Side-chain changes in a nanobody against an Alcaligenes helix-turn-helix protein

The target was a helix-turn-helix domain-containing protein from Alcaligenes: MFTFGQRLKEERERIGLSQADFGALAGVSKVSQINYEKDVRSPDAKYLCALHENKIDTCYLLSGIRAANGPTIADELAGLSDAWEAVDWALAEAKKTLPPEKKRKAAEALYMAVKHGEGEAKPLARLMSKAA

The starting nanobody, numbered sequentially along the chain: QVQLQESGGGLVQPGGSLRLSCAASGSISDVFATGWYRQAPGKQREPVAISVLGAYTKYAEPVKGRFTISRDNAQNKVYLQMNSLKPEDTAVYYCWLLLLEDLGLSWGQGTQVTVSS

Here is the predicted structure of the unmutated complex.
Amino acid sequence: MFTFGQRLKEERERIGLSQADFGALAGVSKVSQINYEKDVRSPDAKYLCALHENKIDTCYLLSGIRAANGPTIADELAGLSDAWEAVDWALAEAKKTLPPEKKRKAAEALYMAVKHGEGEAKPLARLMSKAA
Amino acid sequence: QVQLQESGGGLVQPGGSLRLSCAASGSISDVFATGWYRQAPGKQREPVAISVLGAYTKYAEPVKGRFTISRDNAQNKVYLQMNSLKPEDTAVYYCWLLLLEDLGLSWGQGTQVTVSS
Repeated sequence: MFTFGQRLKEERERIGLSQADFGALAGVSKVSQINYEKDVRSPDAKYLCALHENKIDTCYLLSGIRAANGPTIADELAGLSDAWEAVDWALAEAKKTLPPEKKRKAAEALYMAVKHGEGEAKPLARLMSKAA
Repeated sequence: QVQLQESGGGLVQPGGSLRLSCAASGSISDVFATGWYRQAPGKQREPVAISVLGAYTKYAEPVKGRFTISRDNAQNKVYLQMNSLKPEDTAVYYCWLLLLEDLGLSWGQGTQVTVSS
């Protein structure tokens, strides 16, 4: 099991930043970053929050367990919203209307068709498919 | 229940063209949406093109300007015209469609496209 400092160095190198540049993301000096990577000192919560805000996997840093790299609920909602917008656009151009319930089902079906072509159904999409 | 069968694949040299066909059982005049996806060996499936009500179309970035999705209601077929083919277009291509009435997803068994010198 890697230590916190070893995982921190691993993530910095995976991203391709120097210790000075990575430390700057969290407002710390190069020396502080070096000490964190060598497990000489532990960073505070402000450092970890800043890394989180810069999309560093702080769950991995703290636990050694990587967060899922798959789509989030936000990604799935964006995909459904894109499908809804495509349906609205297409209906307007085709000069057609659908009742609200049918339009919702059409957007859901379009989203599911796109996800099928991407090789996986996401958990939220699978639950919605079963409800239909 | 609509059944789909793709055809028109084959071996073609880089820069060449193919027209894929997707034959649907029954009428497709009430098609809500149709599209194509592809899967290369050892890779995830990826979307290629979609068409919603024949009015909204979207293409994957790698194929924009080279591929065109279309439909012929008289022949009950959906097409994918593929021009300026590249080796990275090599894949099995699948069509799908959604009918407005039931919104059920139907897809075919795929057709192989191979682009190589």

All structures and outcomes here were computed predictions, with no experimental check.

1. The first mutant combined A33V in CDR1 with L105R in CDR3. Ala33 had only grazed target Leu110, while Leu105 lay against target Ala113 and His116. The pair scored far below the starting design, which remained the reference (the best design so far). No reliable pose emerged, so the contacts offered no explanation. Crowding at 33 or a charge beside a nonpolar patch at 105 could have been responsible.

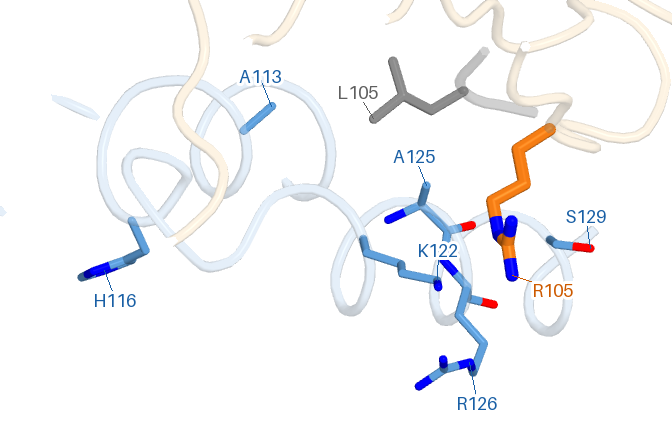
L105R, with the old side chain gray, the new one orange and target residues, including Ala113 and His116, blue. In every panel, a dashed line is a polar contact in that particular model; only those that persist from model to model count as bonds in the text.

2. A55V and Y56W changed neighbors in CDR2. Ala55 had touched target Glu93, and Tyr56 had rested on target Ala86, Trp89 and Ala90. Predicted affinity increased, and this mutant became the reference. Val55 added target Ala90, while Trp56 kept the tyrosine's partners. The larger nonpolar side chains probably covered this helix face more fully, though neither change was tested alone.

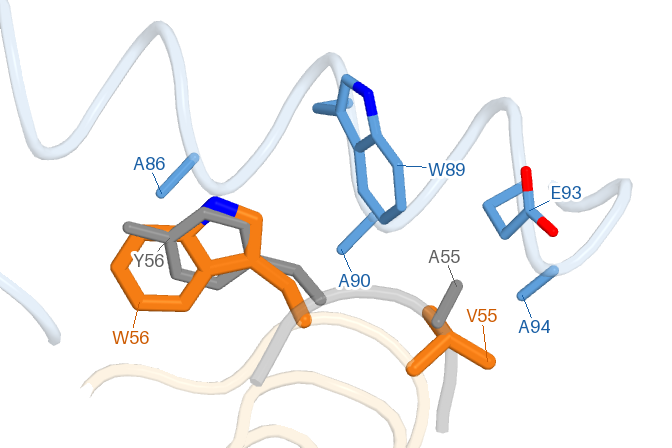
Y56W and A55V beside target Ala86, Trp89, Ala90 and Glu93.

3. L53W enlarged a CDR2 leucine that, in the new reference, contacted target Ala90, Leu91, Ala94 and Lys96. The mutant scored below the reference and was dropped. Trp53 lost Ala94, and binder Phe32 traded target Val87 for Leu110, while binder Leu98 gained target Leu110 and Ala113. The indole may have disturbed a fit that suited leucine.

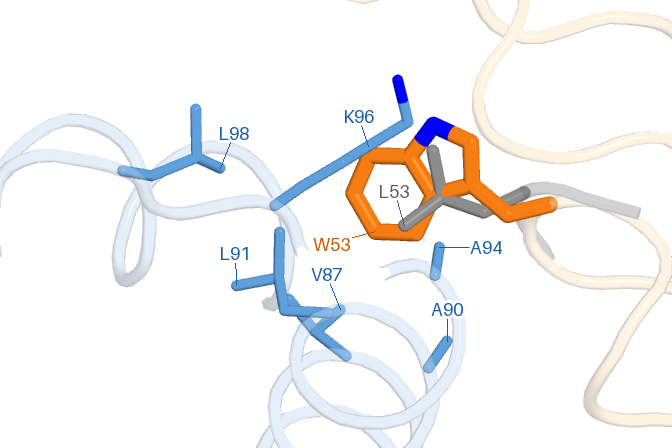
L53W among target Val87, Ala90, Leu91, Ala94 and Lys96.

4. I50V trimmed one carbon from a CDR2 residue that only brushed target Leu110 and Val114. Predicted affinity was essentially unchanged, and the reference kept Ile50. Valine made the same marginal contacts, suggesting that the extra carbon contributed little in this background.

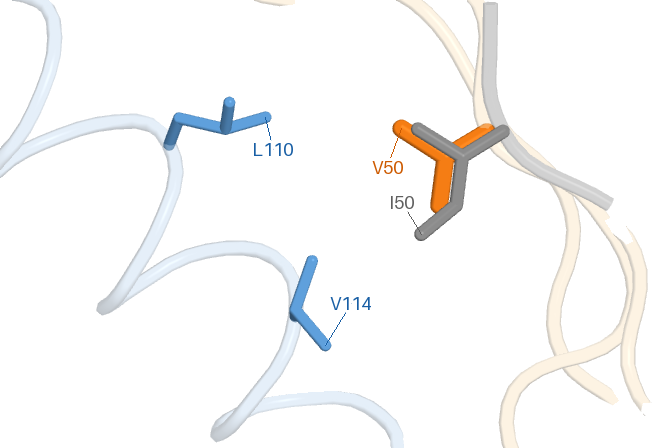
I50V near target Leu110 and Val114.

5. V55G and W56P replaced the CDR2 pair that covered target Ala86, Trp89, Ala90 and Glu93. Predicted affinity decreased sharply, so Val55 and Trp56 stayed. The nanobody could not be placed with confidence. The changes removed much nonpolar surface, and a flexible glycine next to a constrained proline may also have reshaped the loop.

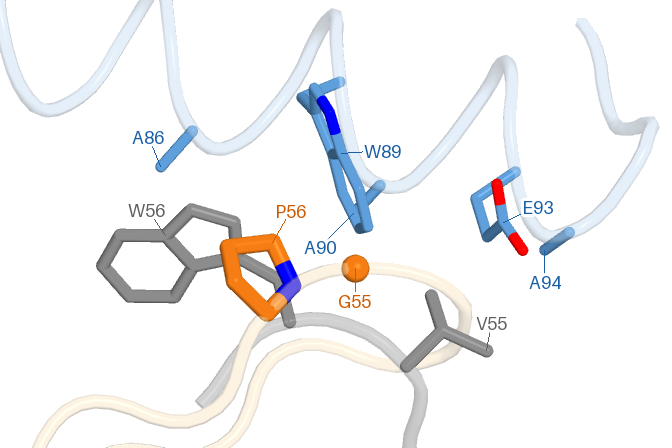
W56P and V55G laid onto the reference pose, near target Ala86, Trp89, Ala90 and Glu93.

6. L53M and L98M put methionines into CDR2 and CDR3. Leu53 had reached target Ala90, Leu91, Ala94 and Lys96, and binder Leu98 had met target Ala109. This mutant scored below the reference and was not kept. Met53 held only Ala90 and Leu91, Met98 still met Ala109, and binder Leu105 lost target His116. The thinner packing at 53 was a plausible cause, but L98M may have contributed.

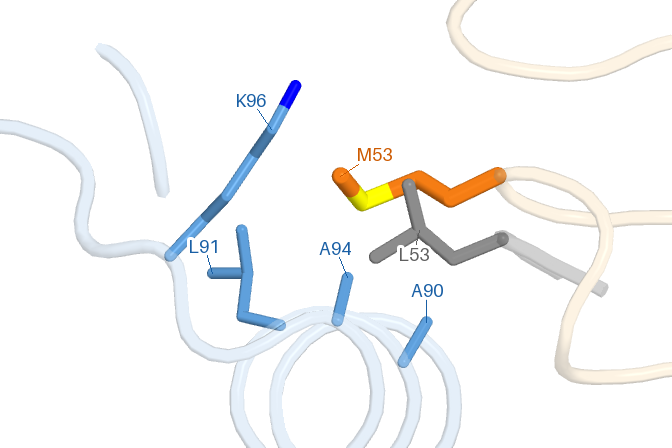
L53M with target Ala90, Leu91, Ala94 and Lys96.

7. L105A shortened the CDR3 side chain lying against target Ala113 and His116. It scored about level with the reference, which stood. Ala105 made no consistent contact, but binder Trp107 picked up target Ala113 and binder Ile50 settled against target Val114. Leucine appeared dispensable here, so its loss alone was unlikely to explain mutant 1.

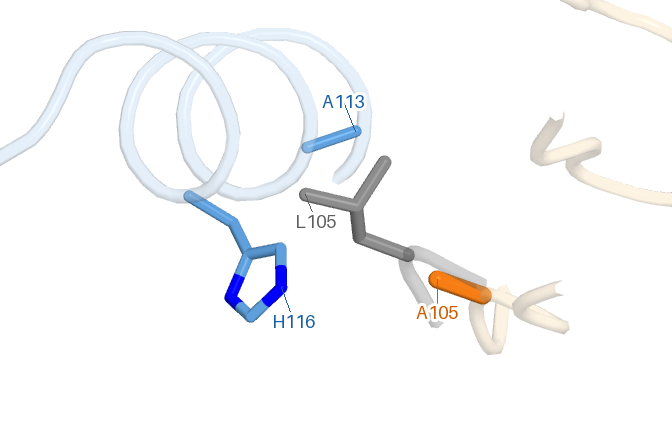
L105A opposite target Ala113 and His116.

8. L98I moved the branch point of a CDR3 side chain that touched target Ala109. The mutant scored above the reference and replaced it. Ile98 reached both Ala109 and Leu110, probably because branching nearer the backbone fitted this helix better. Nearby, binder Leu103 gained target Lys102, Trp107 gained target Ala113, and Leu105 exchanged target His116 for Met112. Binder Leu100 lost its backbone hydrogen bond to Lys102.

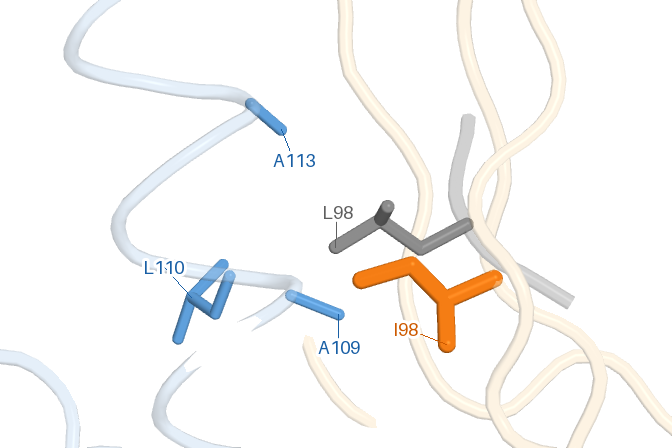
L98I against target Ala109, Leu110 and Ala113.

9. I50V was paired with L99D in CDR3. By now Ile50 contacted target Val114 and Leu127, whereas Leu99 had no lasting partner on the target. Predicted affinity increased, and both changes were carried forward. Val50 kept Leu127, Asp99 made no stable contact, and binder Glu101 gained a backbone hydrogen bond to target Lys102. Since I50V had been neutral earlier, Asp99 may have helped by adjusting the loop, but the different background left that uncertain.

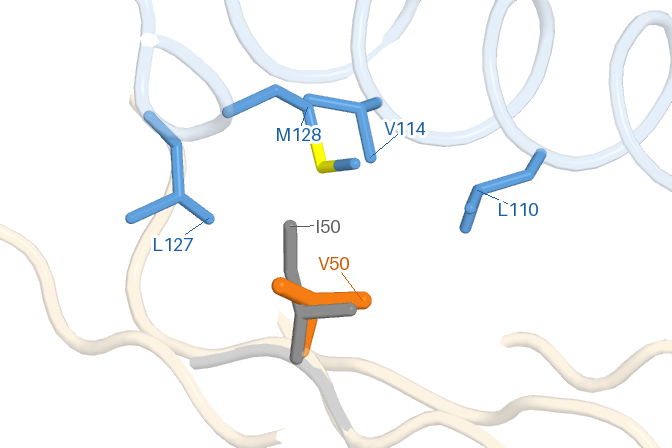
I50V with target Leu110, Val114, Leu127 and Met128.

10. W96F and L103W shrank one CDR3 residue and enlarged another. Trp96 had covered target Ala113 and Val114, and Leu103 had lain along target Lys102, Lys105 and Ala106. The mutant scored far below the reference and was discarded. Phe96 lost Val114, Trp103 added target Leu98, and the hydrogen bond from binder Glu101 disappeared. Either reduced coverage at 96 or excess bulk at 103 could have been the cause.

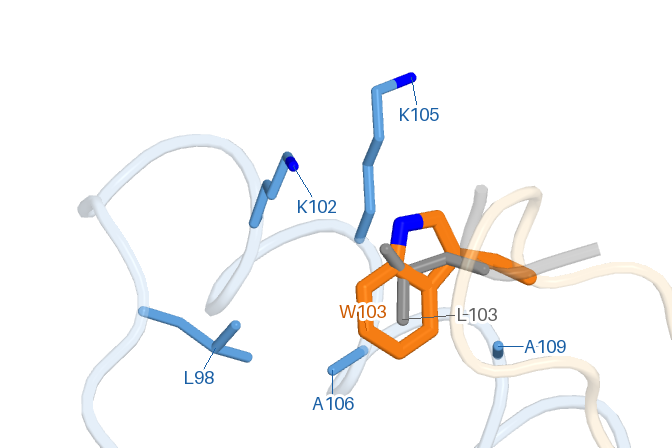
L103W beside target Leu98, Lys102, Lys105 and Ala106.

11. F32V in CDR1 came together with L53W. Phe32 had bridged target Val87 and Ala106, while Leu53 touched target Ala90, Leu91, Ala94 and Lys96. A large decrease in predicted affinity left the reference in place. Val32 scarcely reached Ala106, and Trp53 exchanged Ala90 and Ala94 for target Val87 and Leu98. Binder Trp56 also lost Ala90, Arg45 lost its packing against target His116, and Glu101 lost its hydrogen bond. Bulk at 53 apparently could not replace the ring at 32.

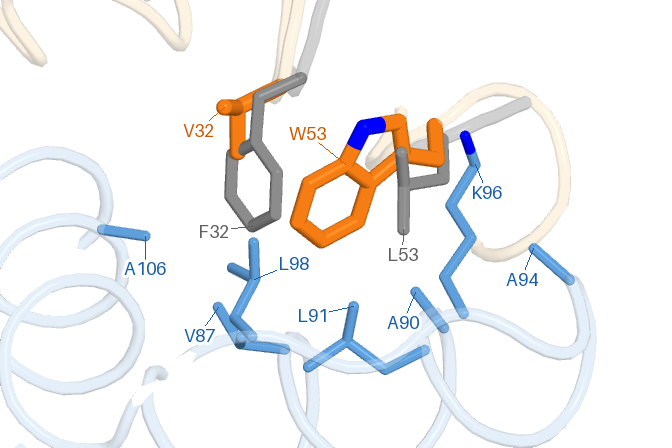
L53W and F32V among target Val87, Leu91, Lys96, Leu98 and Ala106.

12. L105I altered the branching of a CDR3 leucine that now touched only target Ala113. Predicted affinity held steady, and the change was not adopted. Ile105 reached target Ala109 as well as Ala113. Together with the alanine result, this suggested that the amount of nonpolar contact at 105 mattered little.

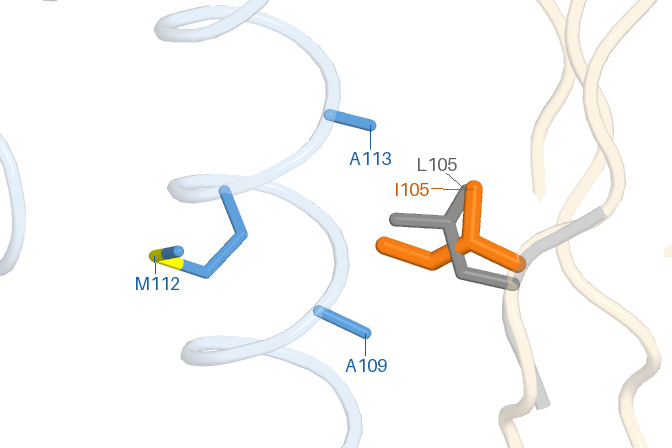
L105I near target Ala109, Met112 and Ala113.

13. L100Y put an aromatic ring at a CDR3 position with no persistent target contact in the reference. The two designs scored about the same, so Leu100 stayed. Tyr100 met target Lys96, but binder Leu53 lost that same residue, and the gain and loss may have cancelled.

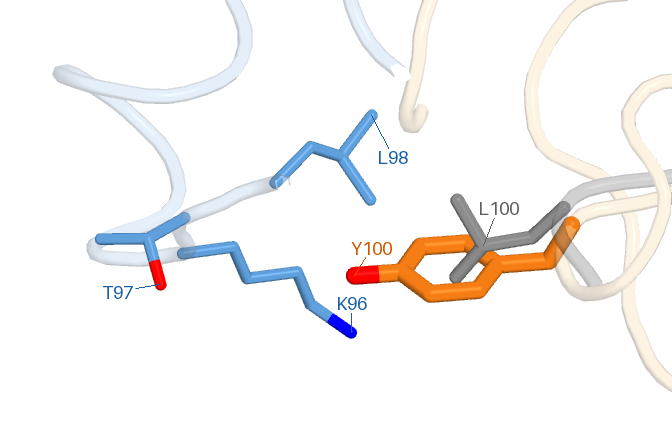
L100Y beside target Lys96, Thr97 and Leu98.

14. W96R placed a charged side chain where the CDR3 indole had covered target Ala113 and Val114. Predicted affinity decreased steeply, and Trp96 was retained. Arg96 found no steady partner, and the pose shifted. Framework residues Tyr37 and Arg45 lost their hydrogen bonds to target His116, and new contacts, including a bond from Tyr37 to the backbone of Ala113, did not compensate. The tryptophan probably both shielded a nonpolar patch and kept the framework aligned.

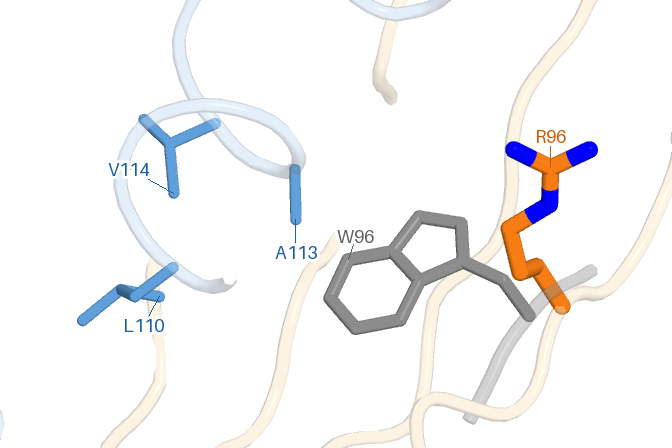
W96R facing target Leu110, Ala113 and Val114.

15. Y59F removed a hydroxyl from a CDR2 residue that skimmed target Leu127, and E101D shortened a CDR3 residue with a backbone hydrogen bond to target Lys102. There was no clear change in predicted affinity, and neither was kept. Both interactions persisted, and binder Asp102 added a backbone hydrogen bond to target Lys105. A bond made through the backbone presumably depended little on side-chain length.

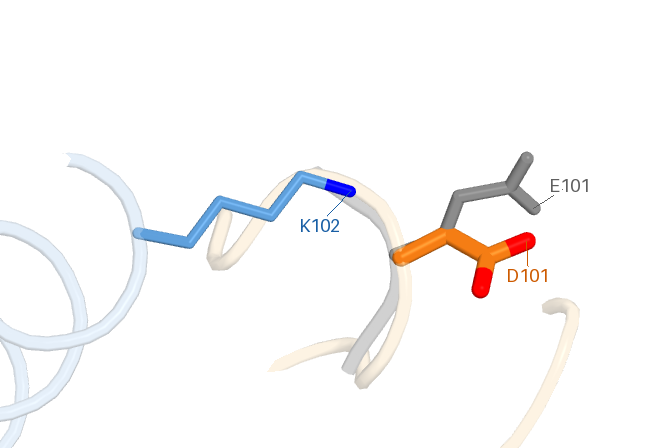
E101D next to target Lys102.

16. F32V, on its own, removed the CDR1 ring spanning target Val87 and Ala106. It scored below the reference and was set aside. Val32 contacted only Ala106, and binder Leu53 lost target Ala94 and Lys96. Valine seemed too short to bridge the gap or support the neighboring CDR2. The decrease was smaller than in mutant 11, consistent with a separate cost for L53W.

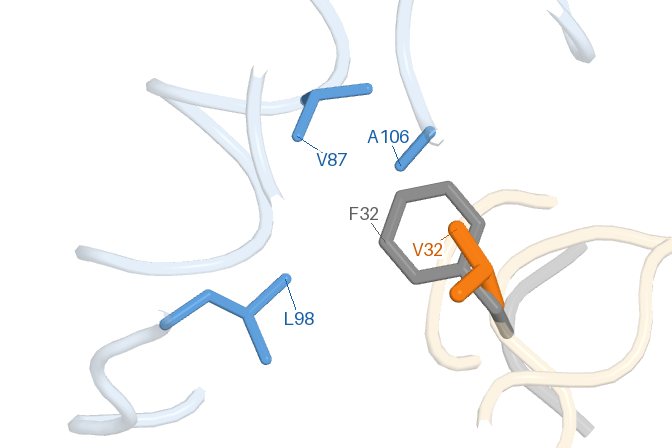
F32V with target Val87, Leu98 and Ala106.

17. I98W greatly enlarged the CDR3 residue seated on target Ala109 and Leu110. The mutant scored far below the reference, which kept Ile98. There was no trustworthy pose from which to read contacts. Most likely the indole did not fit where the nanobody approached the helix so closely.

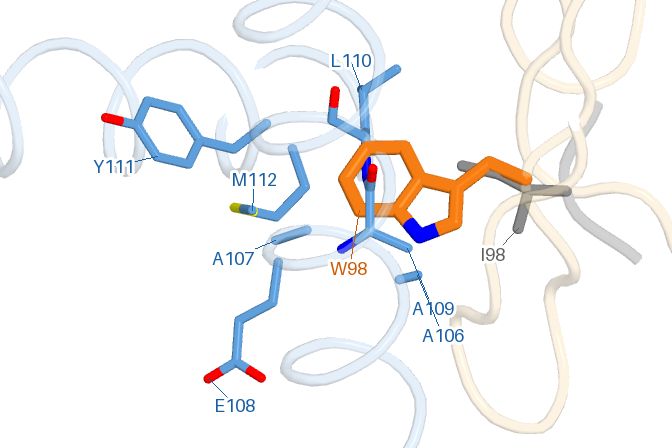
I98W laid onto the reference pose, along target Ala106 to Met112.

18. V50I and I98L restored two starting residues. Val50 had contacted target Leu127, and Ile98 had contacted target Ala109 and Leu110. Predicted affinity decreased greatly, and the reference stood. Ile50 only grazed target Leu110 and Val114, while binder Leu98 held just Ala109. Binder Tyr37 lost its hydrogen bond to target His116, Leu103 left target Lys102, and Trp107 left target Ala113. Several of these losses reversed the gains of mutant 8, supporting a role for Ile98, although the share due to position 50 was unresolved.

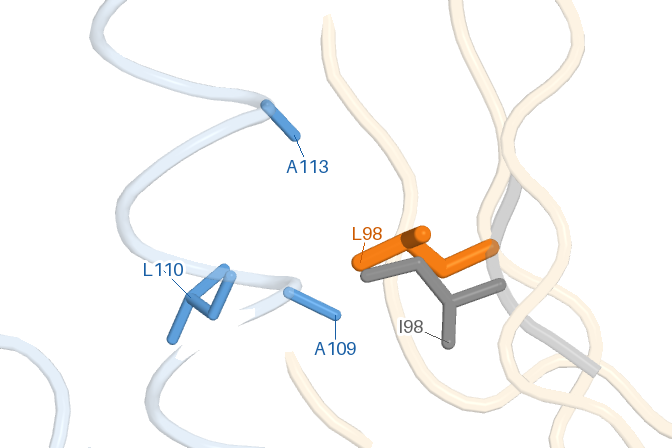
I98L against target Ala109, Leu110 and Ala113.

The best design overall was mutant 9, carrying I50V, A55V, Y56W, L98I and L99D. It scored far above the starting nanobody, and its interface was predicted with confidence.

Its sequence: QVQLQESGGGLVQPGGSLRLSCAASGSISDVFATGWYRQAPGKQREPVAVSVLGVWTKYAEPVKGRFTISRDNAQNKVYLQMNSLKPEDTAVYYCWLIDLEDLGLSWGQGTQVTVSS

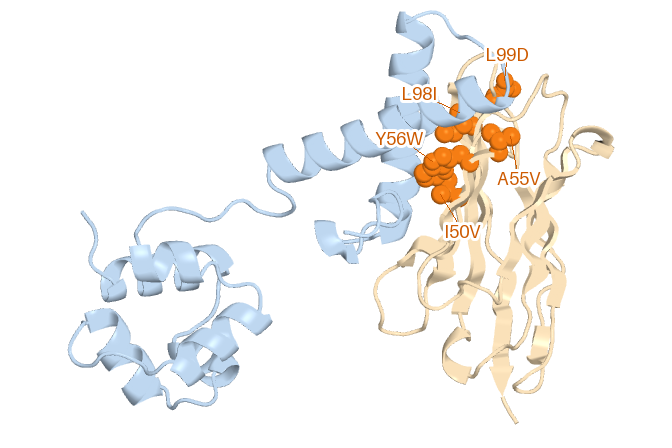
The whole final complex, with the target pale blue, the binder pale orange and side chains that differ from the start as orange spheres.

The predictions favored closely fitted nonpolar side chains against the target's alanine-rich helices. In CDR3, that meant tryptophan at 96 over target Ala113 and Val114, and isoleucine at 98 against target Ala109 and Leu110. In CDR1, the aromatic Phe32 spanned target Val87 and Ala106. CDR2 did best with leucine at 53 and with Val55 and Trp56 together along target Ala86 to Glu93. Val50 and Asp99 were likewise favored as a pair.

Around this core, the favored pose kept hydrogen bonds from framework Tyr37, Arg45 and Glu46 to target His116 and Gly117, although those binder positions were never varied. It also kept the backbone bond between binder Glu101 and target Lys102. Binder positions 59, 100, 101 and 105 tolerated some substitution without a predicted gain.

The changes to avoid, by these predictions, were arginine at 96, tryptophan at 53 or 98, and shrinking 32 to valine. Also disfavored, with the blame unassigned, were the pairs A33V with L105R, V55G with W56P, L53M with L98M, and W96F with L103W. Shape appeared to matter more than added bulk or an extra contact.